The target was a tetrapyrrole biosynthesis glutamyl-tRNA reductase dimerisation domain-containing protein from the Parcubacteria group, possibly just one domain of it. Its site was built mostly from helices, with a few loop residues, and the binder was a nanobody of 119 residues.

Target sequence: MKHLGIETLSKEDQREIVEGLTENILRGITIAILLRIPKEKHVRFRKLREAGDNEALTLFLQSYIPNLEAIIEEETKRIVEEFRGVVTSLEHRQLPA

Starting nanobody: QVQLVESGGGLVQAGGSLRLSCAASGITFLILSMGWYRQAPGKERELVAGIFILVGFTYYADSVKGRFTISRDNAKNTVYLQMNSLKPEDTAVYYCAAKLIFNPNKDYWGQGTQVTVSS

Predicted complex (target, then binder):
Amino acid sequence: MKHLGIETLSKEDQREIVEGLTENILRGITIAILLRIPKEKHVRFRKLREAGDNEALTLFLQSYIPNLEAIIEEETKRIVEEFRGVVTSLEHRQLPA
Amino acid sequence: QVQLVESGGGLVQAGGSLRLSCAASGITFLILSMGWYRQAPGKERELVAGIFILVGFTYYADSVKGRFTISRDNAKNTVYLQMNSLKPEDTAVYYCAAKLIFNPNKDYWGQGTQVTVSS
């Protein structure tokens, strides 16, 4: 079992940290996708995402990104590991003198 | 889309244990995170535990930390909630939820399973 290292924070602070991590993961995945599809298709991507038709969106993206699942996994792992590094640095800076 | 099916609820004595399961089906590689929420009568639904599926990171509400463990079986697209040292205040309907990568403002929910802890 992996912990984010935030268990001593207040319930409200923990929620904010988890929500921020979620937002960063979504942003990173979106950037990775936009880098791999033509610029003229970016509006179509955003419209499909807003429509919420995940089957249509998946088919659309897979036509440009055959390894879509791997890209999503790689970006998620990268961002989570960066987040771990940030939490560890904050804990060291906040240790009592 | 994604469908969630919960199982494992029931009646248990205080101090006892239960294991909840939530099986996901559909376009499961789009699942970013899954979690367990609970709602007691007259109260708002609250987070119990969550897990980022692809990397296995977990987080817990303070009230269950040390007693409950969330885990995953990616081969079965299933998450589990092991609930130990149960207390009457854990009595609630427990819901599995999933958040998808491309629709961050819409969570997918299971039907709920009743957990009742008697004194």

Residues are numbered sequentially along each chain, without an antibody numbering scheme. All structures and outcomes here were computed, so they are plausible predictions that no experiment has checked. Each trial was built on and compared with the current lead, the best design up to that point.

Trial 1, F52Y+V55L in CDR2, gave a predicted gain over the starting nanobody. The binder's F52 had rested against target L21 and I25, and its V55 against target T76, K77 and V80. With the mutations, the nanobody shifted on the target. L55 took over the hydrophobic patch at target V18, L21 and I25, while Y52 lay against target V18 and E19 and hydrogen-bonded to E19, which a phenylalanine side chain cannot do. The pair probably worked by keeping the patch covered while adding a polar contact. Both mutations were carried forward.

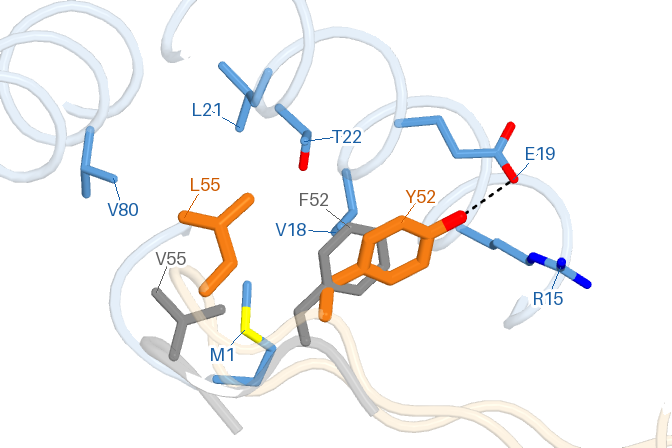
F52Y+V55L near target V18, E19, L21 and T22, with the old binder laid onto the new pose, old side chains in gray, new ones in orange and target residues in blue. Here and below, any dashes link polar atoms that lie close in one sampled model; a bond that most other predictions lack is treated as absent in the text.

Trial 2, L32F+L55R, was expected to be a weaker binder. The binder's R55 gave up the leucine's three hydrophobic partners and only grazed target M1 and H3. In CDR1, F32 kept target T22 but lost L26, and the hydrogen bond from binder Y52 disappeared. A charged side chain seems a poor match for that greasy patch, though either mutation could have contributed.

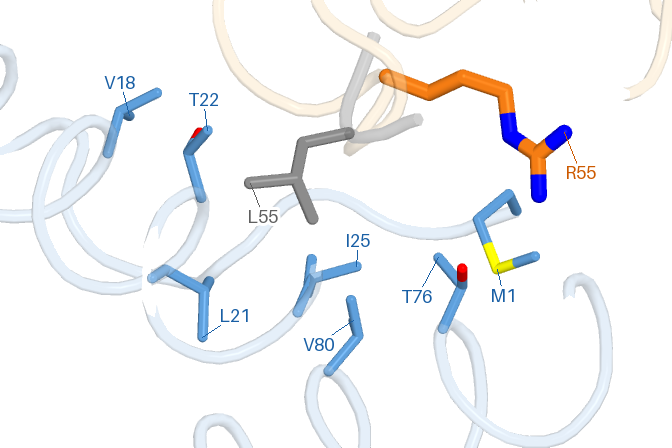
L55R, with target M1, V18, L21 and I25.

Trial 3 combined L30F+L55Q, for a predicted loss. The binder's Q55 held on to target V18 and hydrogen-bonded to T22, but let go of L21 and I25. The binder's F30 reached target T58, L68 and I72, while its neighbor F29 lost the latter two, and Y52 again lost its hydrogen bond. The new polar contact may have been too little to pay for the lost hydrophobic packing.

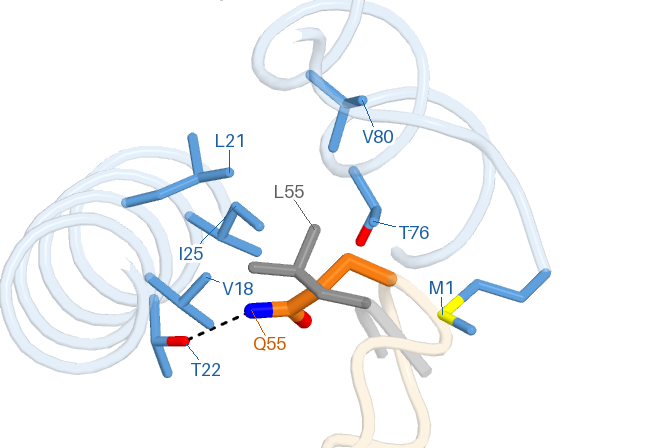
L55Q, with target V18, L21, T22 and I25.

In trial 4, G56N left predicted binding about the same. Glycine at this CDR2 position had only brushed target M1, and asparagine did no more, so the current lead stayed as it was.

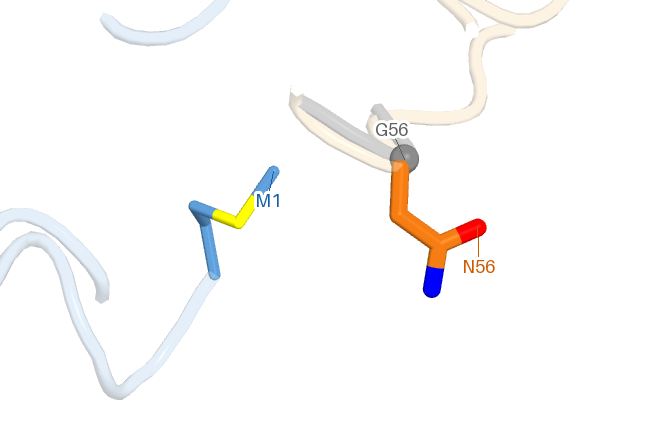
G56N beside target M1.

Trial 5, L30F+G56D, brought a predicted gain. In CDR1, L30 had scarcely reached target T58 and I72, whereas the larger F30 settled against L68, E69 and I72, taking over the first two from binder F29. The binder's T28 also picked up target T58. D56, like the glycine before it, made only a glancing contact with target M1. The aromatic ring looks the likelier contributor, but neither mutation was tried alone. Both joined the current lead.

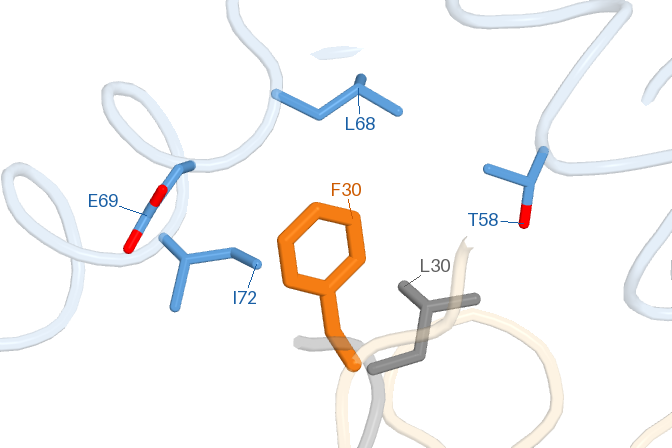
L30F, with target T58, L68, E69 and I72.

Trial 6 made one mutation in CDR3, I101L, and the result was expected to be a weaker binder. The isoleucine had touched target I72, and the leucine kept that contact while adding L26 and I29. Elsewhere, backbone hydrogen bonds formed with target M1 and R49, and one with E55 was lost. These contacts do not explain the outcome, a reminder that touching more of the target need not improve a design.

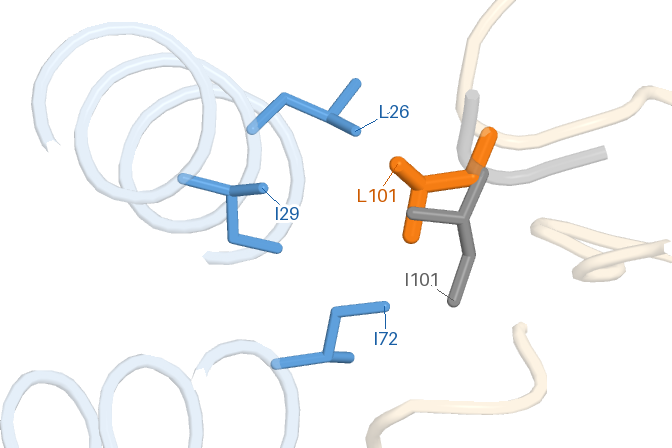
I101L, with target L26, I29 and I72.

A predicted loss followed P104R in trial 7. Proline at this CDR3 position had leaned on target L26, and arginine preserved that contact while forming a salt bridge with target E23. Nothing in those contacts accounts for the loss. One possibility is that the rigid proline helped hold the loop in shape, and that this was worth more than a charge pair.

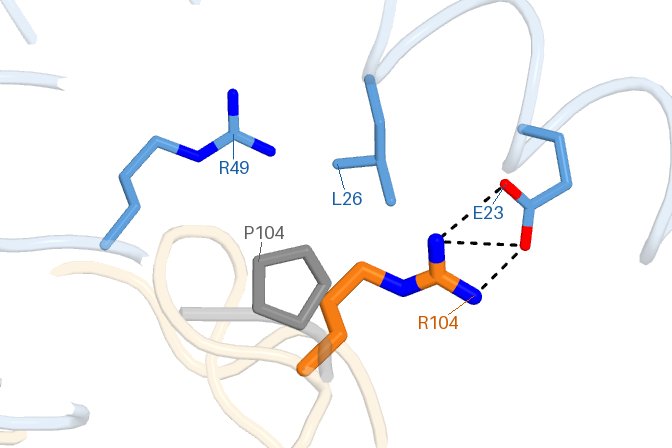
P104R, with target E23, L26 and R49.

Trial 8, F102M+Y108R, came out as a predicted loss. The binder's F102 had sat among target I29, I33, L57, L61, L68 and I72, a broad hydrophobic cluster. Methionine retained only I33 and L57 from that group, although it added target F45 and a backbone hydrogen bond to R49. Further along CDR3, R108 lost the tyrosine's faint contact with target G52 and N54. A slim, flexible chain probably filled the cluster less well than a ring, but the two mutations were not separated.

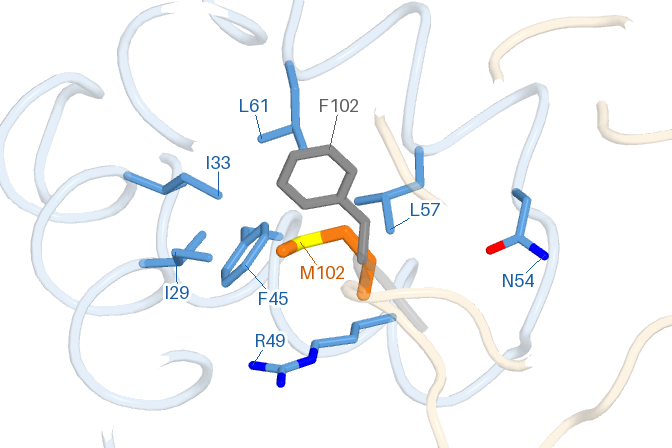
F102M, with target I29, I33, F45, R49, L57 and L61.

Trial 9 introduced I27T+L32I in CDR1, with essentially no change in predicted binding. The binder's I32 met target T22 and L26 just as leucine had. Its T27 gave up the isoleucine's contact with target E55 and only skimmed N54. The hydrogen bond between binder Y52 and target E19 also went missing, which suggests that this bond was not decisive by itself. Neither mutation was kept.

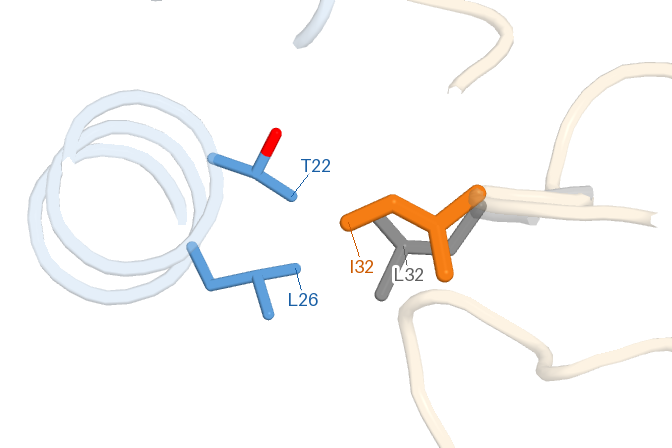
L32I, with target T22 and L26.

With F30L+N103H, the design in trial 10 was expected to be a weaker binder. In CDR3, N103 had touched target G52 and hydrogen-bonded to its backbone. Histidine lay against target R49 and G52 and hydrogen-bonded to N54 and the R49 backbone. Meanwhile, returning binder position 30 to leucine removed its firm packing against target L68, E69 and I72. Losing the ring may have outweighed the new bonds, though the histidine's own effect remained unknown.

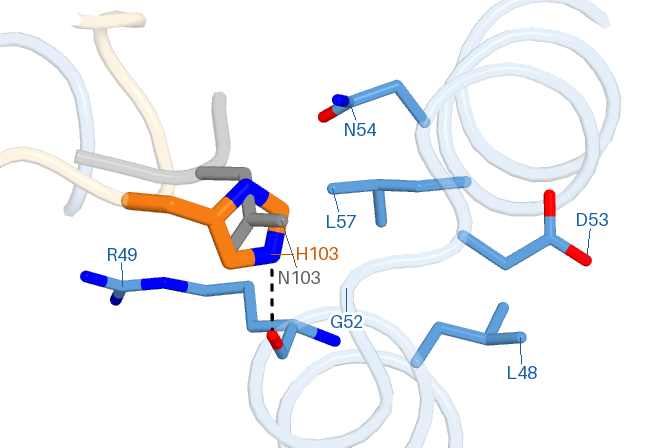
N103H, with target R49, G52 and N54.

Trial 11, L32Y+Y108H, was predicted to bind about as well as the current lead. The binder's Y32 kept the same partners, target T22 and L26, and H108 made no lasting contact where the tyrosine had made hardly any. Both positions appeared fairly tolerant, and the current lead was retained.

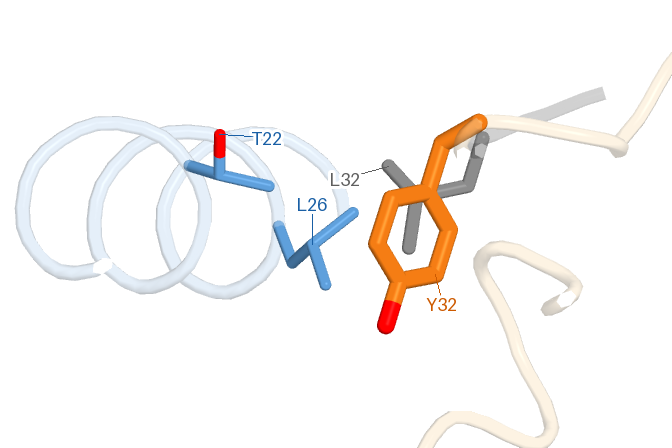
L32Y, with target T22 and L26.

In trial 12, L55G produced a large predicted loss. With no side chain, this binder position lost target V18, L21 and I25 and found no stable replacement. The whole nanobody shifted, and contacts as far away as CDR1 were rearranged. Because this mutation came alone, it gave the clearest sign that the leucine helped anchor the modelled pose.

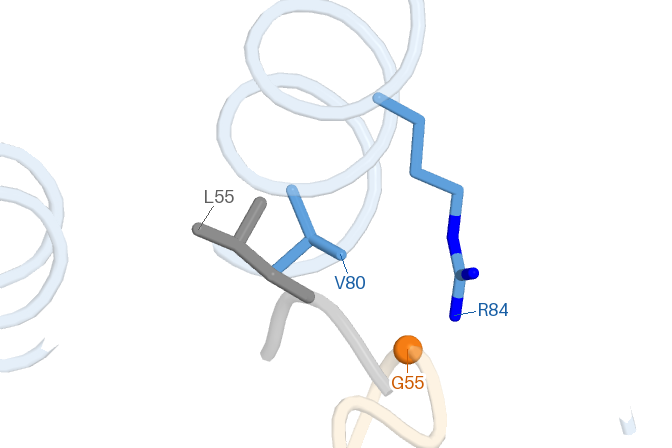
L55G, with the old binder laid onto the new pose and target V80 and R84 drawn.

Trial 13 restored two starting residues, F30L+L55V, at a predicted loss. The binder's V55 still faced target V18, L21 and I25, but only just reached them, and L30 made light contacts where the phenylalanine had fitted closely. Both replacements were hydrophobic, so the likely shortfall was size, at one position or both.

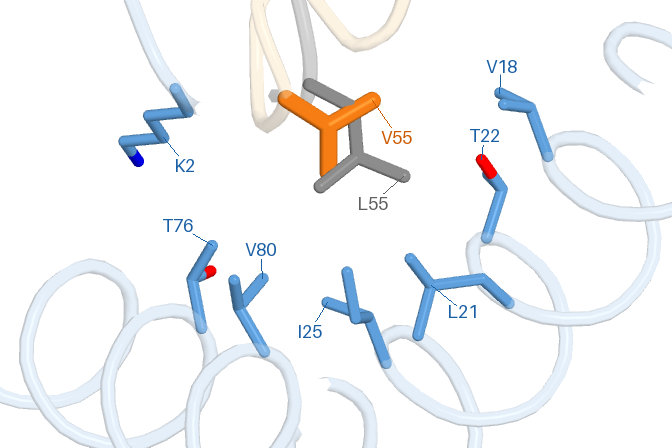
L55V, with target V18, L21, I25 and V80.

Trial 14, L54V+K106T, was expected to be a much weaker binder. In CDR2, L54 had lightly touched target I25, I72 and T76, and valine rested on T76 alone. In CDR3, K106 had lain against target G52, a contact that threonine did not maintain. The binder's T28, F30 and Y52 each lost a contact too. The local changes seem small for such an outcome, and the loss could not be assigned to either mutation.

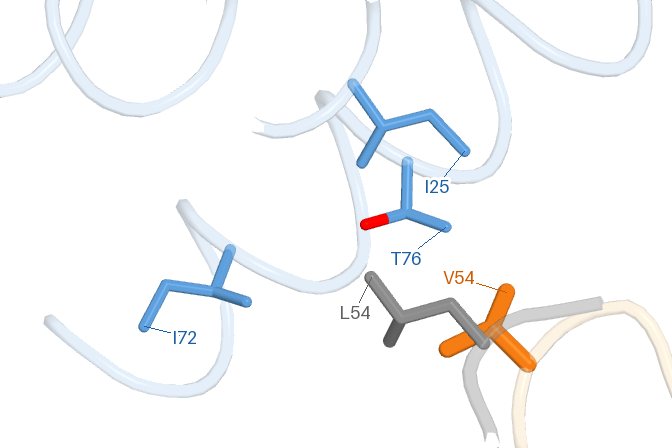
L54V, with target I25, I72 and T76.

Trial 15, N103L, yielded a predicted gain. The binder gave up the asparagine's hydrogen bond to the backbone of target G52, and the leucine nestled against R49, G52, N54 and L57. Next door, binder F102 gained a backbone hydrogen bond to target R49. Although this corner of the target looks polar, L57 and the carbon stretch of R49 offer nonpolar surface, which probably suited leucine. N103L became part of the current lead.

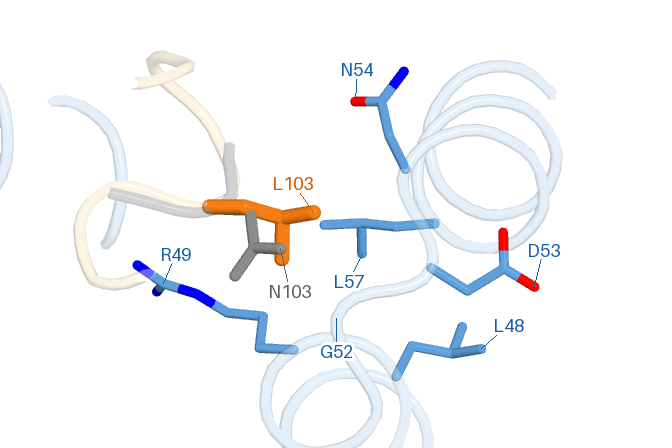
N103L, with target R49, G52, N54 and L57.

For trial 16, F57I+F102E, the outcome was a large predicted loss. The binder's E102 kept the backbone hydrogen bond to target R49 but lost all of the ring's packing against I29, I33, L61, L68 and I72. In CDR2, I57 retained target M1 and V18 while losing Q14 and R15. Placing a carboxylate at a hydrophobic cluster was probably costly, and the smaller residue at binder position 57 may have added to the cost.

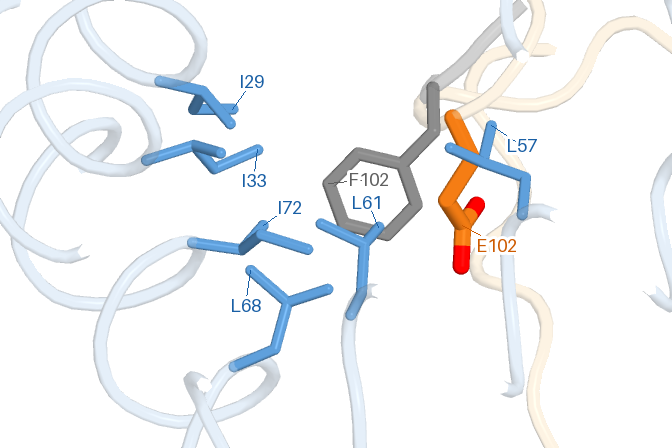
F102E, with target I29, I33, L57, L61, L68 and I72.

The best design overall was the one from trial 15, carrying L30F+F52Y+V55L+G56D+N103L. It was expected to be a much stronger binder than the starting nanobody, and its interface was modelled with confidence.

Final nanobody: QVQLVESGGGLVQAGGSLRLSCAASGITFFILSMGWYRQAPGKERELVAGIYILLDFTYYADSVKGRFTISRDNAKNTVYLQMNSLKPEDTAVYYCAAKLIFLPNKDYWGQGTQVTVSS

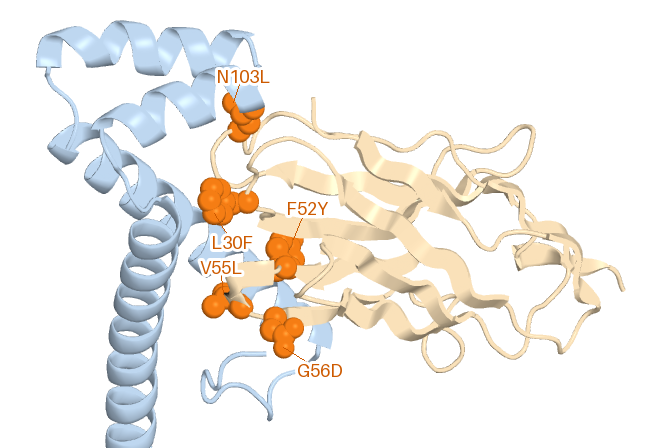
The whole final complex, with the target in pale blue, the binder in pale orange and the side chains that differ from the start as orange spheres.

So what did this target want from a binder? Above all, the predictions favored hydrophobic side chains large enough to reach its nonpolar patches. The clearest cases, each backed by a single mutation, were leucine at binder position 55, against target V18, L21 and I25, and leucine at binder position 103, against target R49 and L57. Paired mutations pointed to phenylalanine at binder position 102, in the cluster around target I29, I33 and L61, and at binder position 30, beside target L68 and I72. The binder's Y52 and F57 added aromatic contacts around target V18, and its I101 and P104 were each preferred to the one alternative tried. Binder positions 32 and 56 appeared to leave more freedom.

The predictions went against designs with a charged, polar or undersized residue at binder position 55, designs that gave up the ring at 30 or 102, and the one that shortened binder L54 and K106 together. An added hydrogen bond or salt bridge was no guarantee of a predicted gain, and well-fitted hydrophobic packing was the better guide.